# Designing a minibinder against an archaeal PadR domain

A tyrosine on one of the target's helices sits at the heart of this binding site, touched by both helices of a 66-residue minibinder. Nearby, the binder's short strand pairs with a strand of the target, an archaeal protein containing the N-terminal domain of a PadR transcription regulator.

Target sequence: MGIISISEEKSLMFDVVKKISRNNNYLIKEYDLSKILIGIDKESRGEFVLTPVIEGLEGLTTPQLYTVIQDFTIYSIIRELEEGKKAYTLTNEGNEYIKEKIAEINLHNPKLYNKFSSIADSVISKYFSK

Starting binder: MRKVYRLSAESMEIIYRFRRAFRRAMIKARREGVRLDPDEPRRLFSELLLELIEILAEIDERRRRQ

Predicted starting complex, target first:
């Protein structure tokens, strides 16, 4: 367990999901999310990604990704477009919930949010600029 | 540096099937009116997932050694 709380970590993951959605025509692919989380982990030297790393056939990923997908799907923040395709979209309810949670963490822990958001913006921008 | 688990494609598929089964069970429970603390299913899933990954990594490592 790292230095951030579970609630804070969840809010930061909402930020990542929303940013990916904006950068990829509203499509959140599990592959993209995995690469971006690994990139954030490298750039932050482990501050925000708190689990071991998995090396699989498609490269590095993290169990934290699976926890995020699980949590967000169960509570209808994201919806899988077609079972087995590992691609998701933000629901309308999810988008509104994310806005609320991002505003909340920015109010209560702005230093943490600003540091994370800067790193996430950099990683996501580089990932999609190819 | 963080521990790295090396998993086969087969092991990654097993993880996906576990994720899907857990998600389906939780969605069904919510639809049937079971009230779930938002953090309890998350903690349980994380614990079970990490144990599964450790088991699969050990199996895959043994297979690579023949």
């Amino acid at each position: 367990m790292g230095i951030i709380s579970i609630s804070e970590e969840k809010s930061l993951m909402f930020d990542v999901v929303k940013k990916i959605s904006r950068n990829n025509n509203y499509l959140i692919k599990e592959y993209d999310l995995s690469k971006i989380l690994i990139g954030i982990d490298k750039e932050s030297r482990g501050e925000f990604v708190l689990t071991p790393v998995i090396e699989g056939l498609e490269g590095l990923t993290t169990p934290q990704l699976y926890t995020v997908i699980q949590d967000f799907t169960i509570y209808s923040i994201i919806r899988e477009l077609e079972e087995g395709k590992k691609a998701y979209t933000l629901t309308n309810e999810g988008n509104e919930y994310i806005k609320e949670k991002i505003a909340e963490i920015n109010l209560h822990n702005p230093k943490l949010y600003n540091k994370f958001s800067s790193i996430a913006d950099s990683v996501i921008s580089k990932y999609f600029s190819k | 540096m963080r521990k790295v688990y090396r998993l086969s494609a087969e092991s990654m598929e097993i993880i996906y099937r576990f994720r899907r089964a857990f998600r389906r069970a939780m969605i069904k429970a919510r639809r049937e009116g079971v009230r779930l603390d938002p953090d309890e299913p998350r903690r349980l899933f994380s614990e079970l997932l990490l144990e599964l990954i450790e088991i699969l990594a050990e199996i895959d490592e043994r297979r690579r050694r023949q």

Every structure and verdict here comes from computation, with no affinity measured. Substitutions are always in the binder, and each variant is built on and compared with the best design so far, called the template.

## The strand and the two helices

What does R6H+Y16F+I27Y+R30V do? Binder Arg6 rests on target Glu55. On the first helix, Tyr16 hydrogen-bonds to the target's Gly84 backbone and touches Lys86, Ile27 lies against Ile74, and Arg30 bonds to the Ile74 backbone beside Tyr75.

Prediction: Affinity falls sharply, and the model finds no reliable binding arrangement. Phe and Val cannot make the old side-chain hydrogen bonds, which may contribute.

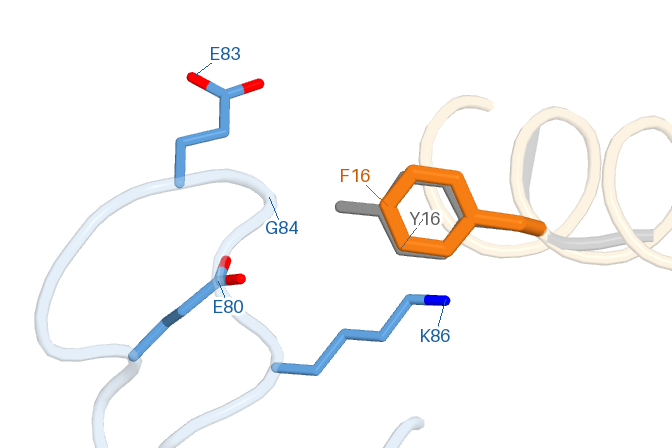
Y16F near target Glu83, Gly84 and Lys86, with the old side chain gray, the new one orange and target residues blue. Throughout, dashed lines are the polar contacts of just the one model drawn; only those that persist from model to model count as bonds in the text.

How about R6Q+F22L+R42Y+I53V? Besides Arg6, this alters Phe22, which grazes target Gln70, and two second-helix residues: Arg42, salt-bridged to target Glu9 and Asp71, and Ile53, nestled against target Ile54 and Pro63.

Prediction: Binding is greatly reduced. Tyr42 spreads across the target and hydrogen-bonds to Glu9, but the salt bridges go. The shorter Val53 loses target Pro63, and binder Phe45 leaves target Tyr66, so looser packing may share the blame.

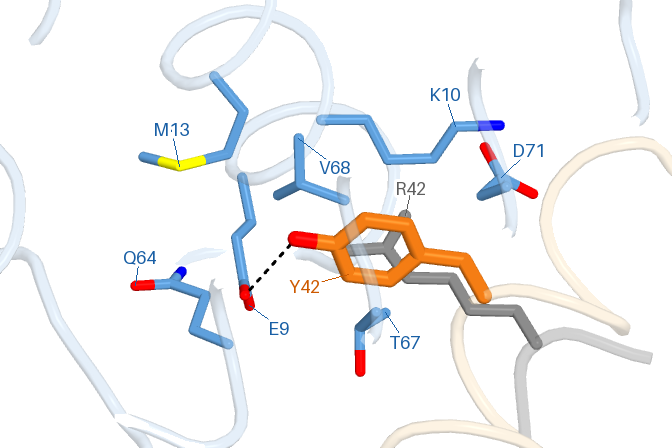
R42Y among target Glu9, Lys10, Thr67 and Asp71.

What happens with V4T+R20Q+P38S+R42W? Strand residue Val4 touches target Val53, Arg20 pairs with target Glu83, Pro38 brushes target Asp71 and Tyr75, and Arg42 holds its salt bridges beside target Thr67.

Prediction: Affinity rises, making this the template. Trp42 covers target Ile6, Glu9, Lys10, Thr67, Val68 and Asp71, and the Ser38 backbone bonds to Lys10. Thr4 keeps its contact, while Gln20 gives up the salt bridge. The broad indole ring may compensate for the lost charges, though this variant cannot apportion credit.

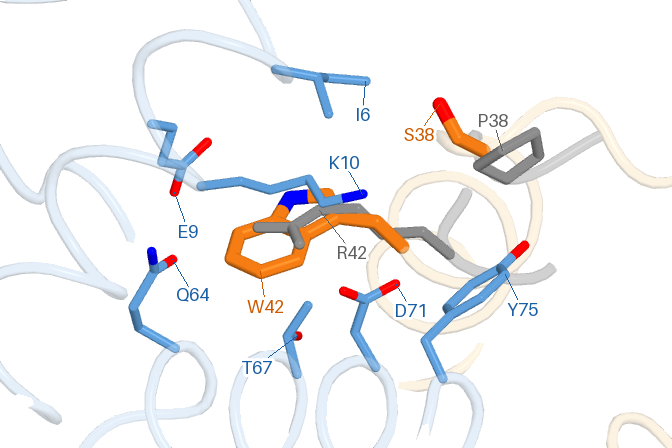
R42W and P38S with target Ile6, Glu9, Lys10, Asp71 and Tyr75.

Where does R19E+D37N+R43Y+I53Y lead? Binder Arg19 forms a salt bridge with target Glu30 and lies along Tyr66 and Gln70. Loop residue Asp37 skims target Tyr75, Arg43 touches target Ile6, and Ile53 meets target Ile54 and Pro63.

Prediction: The set is severely damaging, leaving no trustworthy model of the complex. Glu19 would face another negative charge, and Tyr53 may be too bulky, but neither explanation is tested alone.

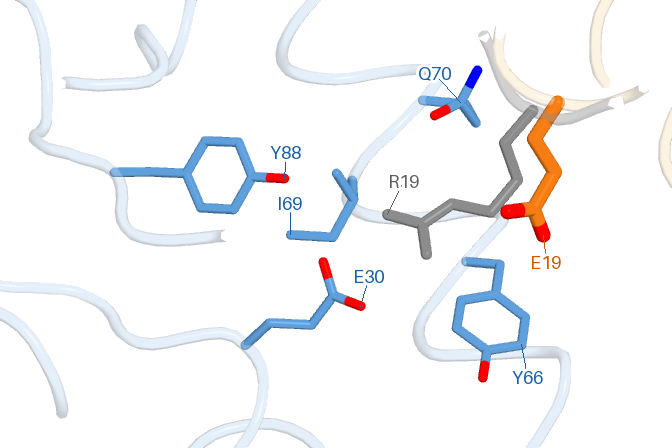
R19E, overlaid on the template's pose, near target Glu30, Tyr66 and Gln70.

## The Glu55 strand and the Ile74 patch

Does R6E matter? In this template, the arginine makes only glancing contact with target Glu55.

Prediction: Binding is essentially unchanged, and the template stays. Glu6 is just as loosely engaged. The strands pair through their backbones, which probably explains why reversing this charge matters so little.

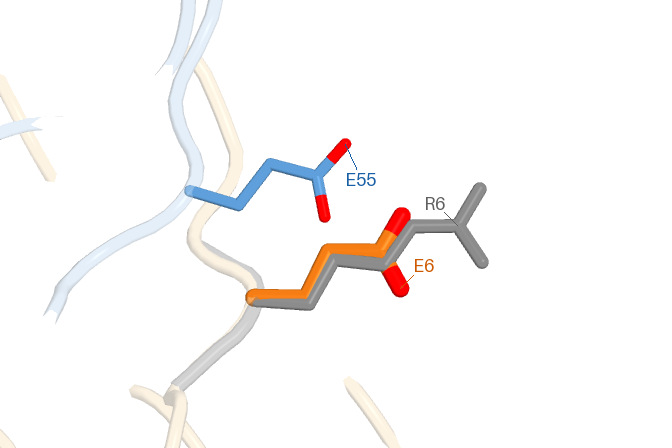
R6E beside target Glu55.

What about R23L? Arg23, on the binder's first helix, lies against target Gln70 and Thr73 and forms a salt bridge with Glu80.

Prediction: This substitution is advantageous and is carried forward. Leu23 retains target Thr73 and picks up Ile74. Covering that nonpolar patch appears to be worth more than the salt bridge, perhaps because water competes for exposed charges.

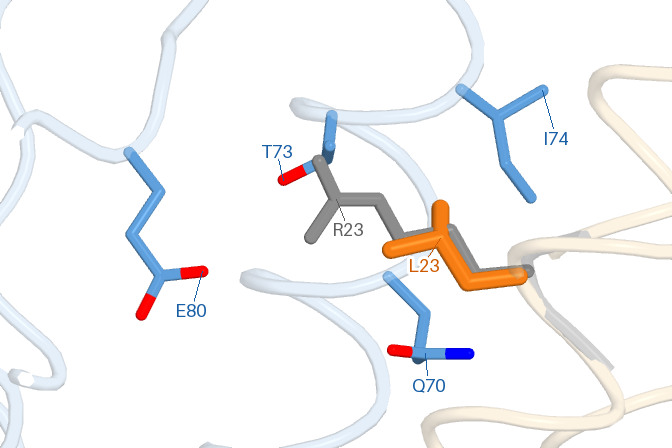
R23L with target Gln70, Thr73, Ile74 and Glu80.

How does M1L+Q20R+M26A+P41V fare? Binder Met1 and Gln20 have no consistent partners, Met26 leans on target Ile74, and Pro41 on target Tyr75.

Prediction: Binding improves, and all four substitutions enter the template. The restored Arg20 bridges to target Glu80 and Glu83. Ala26 and Val41 keep their predecessors' partners, and Leu1 remains free. Nearby, the binder's Leu36 backbone bonds to target Tyr75, and Ser38 now hydrogen-bonds to target Lys10 and Asp71. Both charge pairing and a closer fit could contribute.

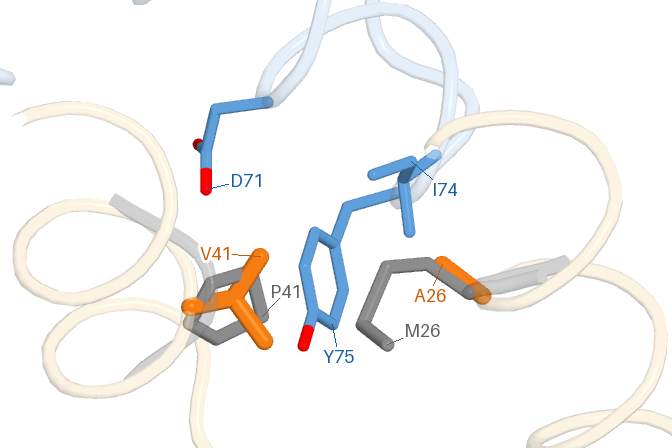
P41V and M26A near target Asp71, Ile74 and Tyr75.

What follows from L7N+A26Y+D37I+V41I? Binder Leu7 sits on target Ile54 and pairs its backbone with Glu55. Ala26 touches target Ile74, while Val41 and, faintly, Asp37 meet target Tyr75.

Prediction: The complex is strongly destabilized, with no dependable docking geometry. Asn7 would put a polar group against a nonpolar partner, and the larger residues at 26 and 41 might crowd the interface.

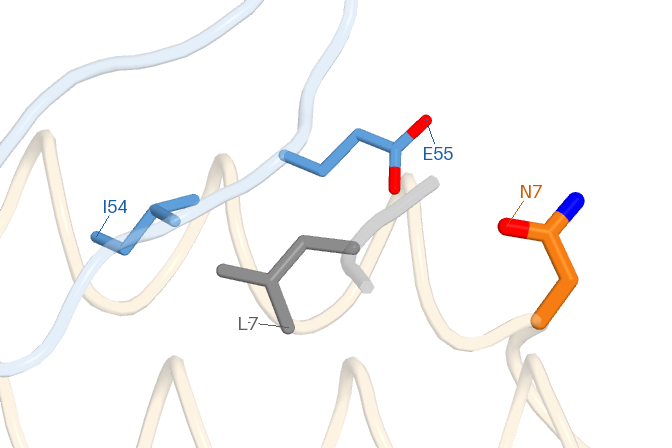
L7N, overlaid on the template's pose, beside target Ile54 and Glu55.

## Around target Tyr66

What is the effect of L7Y+M12L+F22I+L49F? Leu7 occupies its strand position by target Ile54, and Met12 grazes target Ile54 and Tyr66. Phe22 now contacts target Ile74, and Leu49, on the second helix, lies against target Pro63 and Tyr66.

Prediction: Affinity drops steeply. Phe49 shifts from target Pro63 toward Thr67 and Gln70, Leu12 reaches target Gly56 and Leu57, and Ile22 loses target Ile74. Binder residues 5 and 7 each lose backbone pairing, suggesting that the repacking pulls the strand out of place.

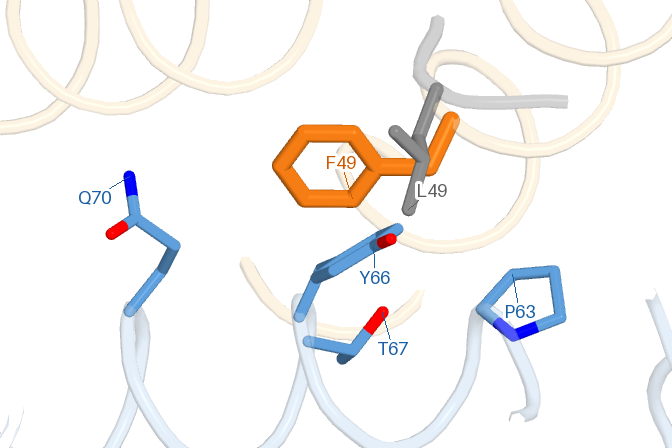
L49F with target Pro63, Tyr66, Thr67 and Gln70.

And R2V+Y16K+R20L+L49E? Near the binder's N-terminus, Arg2 pairs with target Asp41. Tyr16 touches target Lys86, Arg20 engages target Glu80 and Glu83, and Leu49 covers target Pro63 and Tyr66.

Prediction: Binding is much reduced, and the binder's placement becomes uncertain. Plausible causes abound: the arginine salt bridges are removed, Lys16 would neighbor a like charge, and Glu49 would bring charge into a nonpolar contact.

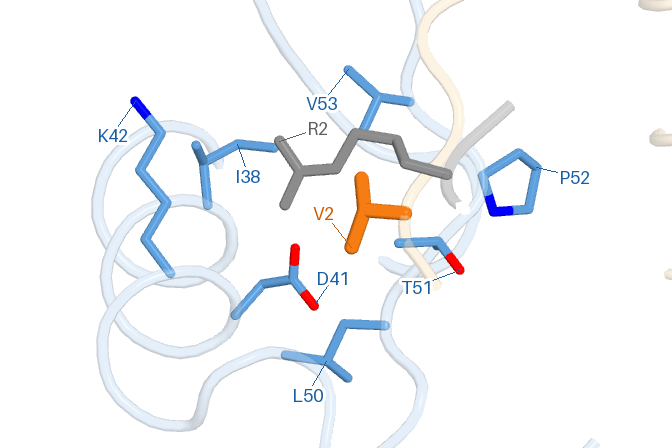
R2V, overlaid on the template's pose, near target Asp41, Thr51, Pro52 and Val53.

What comes of Y16L+R19K+S38A+F45W? Tyr16 rests on target Lys86, and Arg19 spans target Glu30, Tyr66 and Gln70. Ser38 bonds to target Lys10 and Asp71, while Phe45 lies over target Tyr66, Thr67 and Gln70.

Prediction: Together these are highly damaging. Lys19 preserves the salt bridge and Trp45 adds a hydrogen bond to target Thr67. However, Leu16 leaves target Lys86, Ala38 drops the serine's bonds, and binder Arg20 loses target Glu83. These peripheral losses may outweigh the gain.

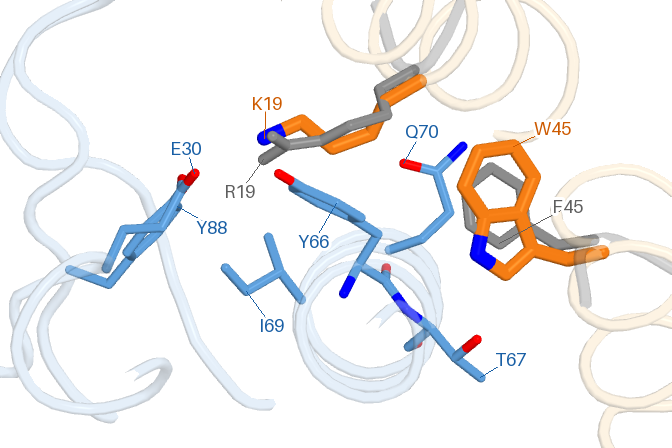
R19K and F45W around target Glu30, Tyr66, Thr67 and Gln70.

## The Lys10 surface and the interface margins

What does W42R do by itself? The binder's tryptophan stretches from target Ile6, Glu9 and Lys10 across to Thr67, Val68 and Asp71.

Prediction: Affinity falls. Arg42 regains a salt bridge with target Glu9 but misses Ile6 and Val68, and binder Val41 and Arg43 also lose contacts. This isolates an advantage for tryptophan over arginine, probably because its flat ring covers more nonpolar surface.

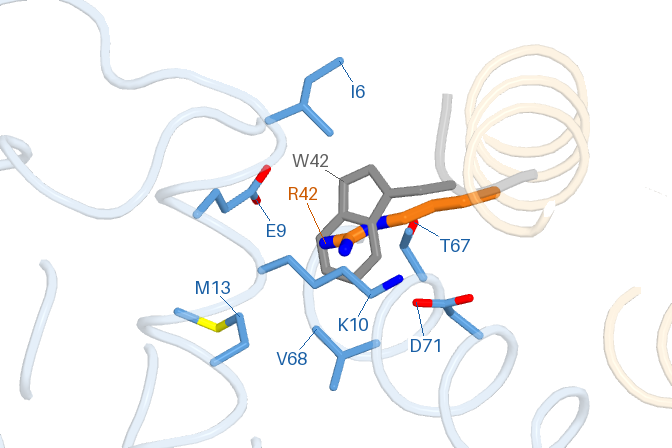
W42R among target Ile6, Glu9, Lys10, Val68 and Asp71.

Does L1E make a difference? The binder's first residue has no lasting contact with the target.

Prediction: The substitution is tolerated, without displacing the template. Glu1 also stays unattached, as expected for an exposed terminus, and binder Arg2 picks up a contact with target Pro52.

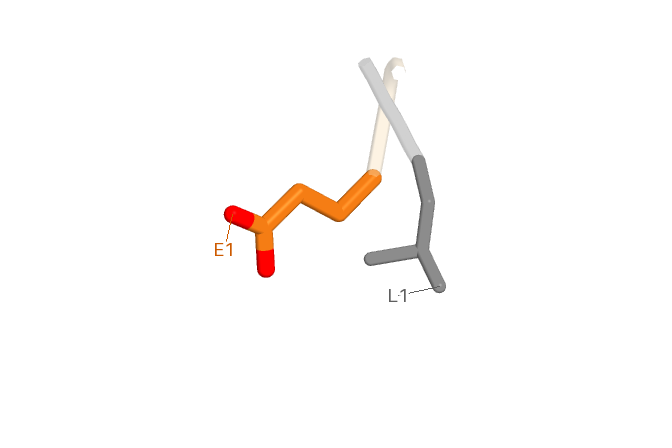
L1E, with no target residue near enough to draw.

How does T4V+R35D+S38P+W42F compare? Thr4 skims target Val53 and Glu55, and loop residue Arg35 has no regular partner. Ser38 bonds to target Lys10 and Asp71, beside the broad footprint of Trp42.

Prediction: Binding is reduced. Phe42 keeps most of that footprint but misses target Val68. Pro38 cannot make the serine's bonds, and hydrogen bonds to target Tyr75 and Thr67 disappear too. The smaller ring and the polar losses could both matter.

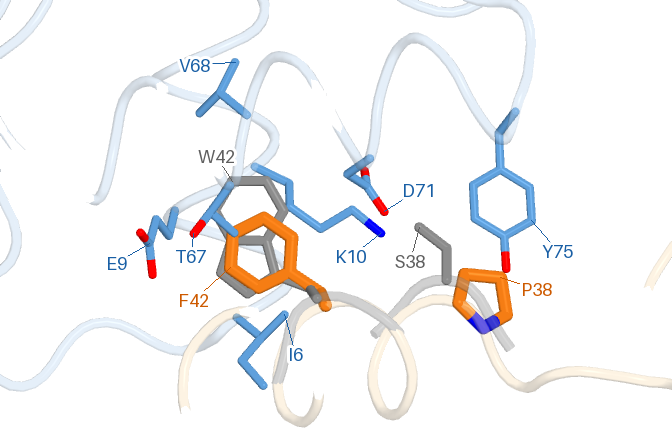
W42F and S38P with target Lys10, Val68, Asp71 and Tyr75.

What about T4V+L23R+D39N+W42I? Alongside Thr4 and Trp42, this replaces Leu23, which lies on target Thr73 and Ile74, and Asp39, which touches target Ile6 and pairs with Lys10.

Prediction: The combination destabilizes the complex substantially. Ile42 reaches only target Asp71, and Asn39 disengages. Arg23 keeps the leucine's partners and bridges to target Glu80, while binder Arg20 loses that same partner. Uncovering the surface around target Lys10 is a likely cost.

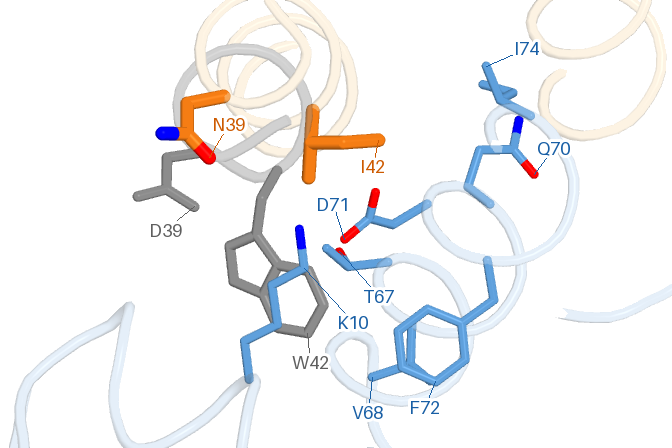
W42I and D39N near target Lys10, Thr67, Val68 and Asp71.

What does I53L change? Binder Ile53 fits against target Ile54 and Pro63.

Prediction: Affinity holds about level, so the template is retained. Leu53 keeps both partners, and binder Met12 settles against target Ile54. The two equally sized, nonpolar side chains seem interchangeable here.

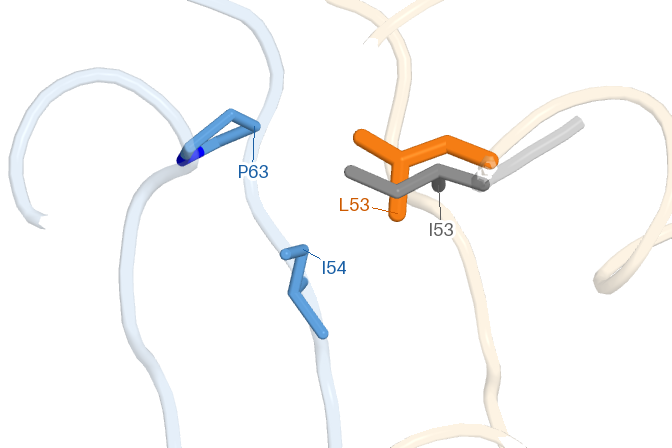
I53L against target Ile54 and Pro63.

## The whole interface

The best design is the template reached with M1L+Q20R+M26A+P41V. Relative to the start it carries M1L+V4T+R23L+M26A+P38S+P41V+R42W, with a confidently modelled interface and far better predicted binding.

Final binder: LRKTYRLSAESMEIIYRFRRAFLRAAIKARREGVRLDSDEVWRLFSELLLELIEILAEIDERRRRQ

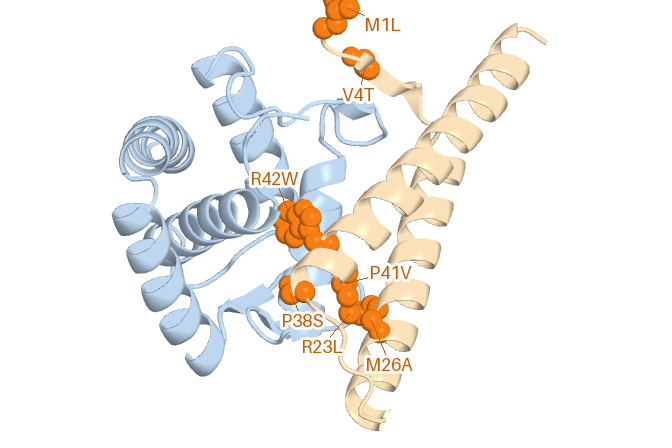
The final complex, with the target pale blue, the binder pale orange and side chains that differ from the start as orange spheres.

The predictions favor nonpolar coverage framed by selected polar contacts. The clearest preferences, each tested alone against arginine, are Trp42 across the target's Ile6, Lys10 and Val68 surface, and Leu23 on target Thr73 and Ile74.

Other guidance rests on contacts and combined substitutions. The models favor keeping the binder strand paired with target Val53 and Glu55, with Leu7 against Ile54. Binder Phe45 and Leu49 cover target Tyr66, while Ile or Leu at 53 reaches target Pro63. Compact Ala26 and Val41 suit target Ile74 and Tyr75. Around the rim, binder Arg2, Arg19 and Arg20 meet target Asp41, Glu30 and the Glu80/Glu83 pair, respectively, while Ser38 and Asp39 engage target Lys10.

Binder positions 1 and 6 accept glutamate with little predicted effect. The changes to be wary of, though seen only in combinations, are smaller side chains at 42, bulky rings at 7, 26, 49 or 53, polar groups at 7 or 49, replacing Tyr16, and an acid facing target Glu30.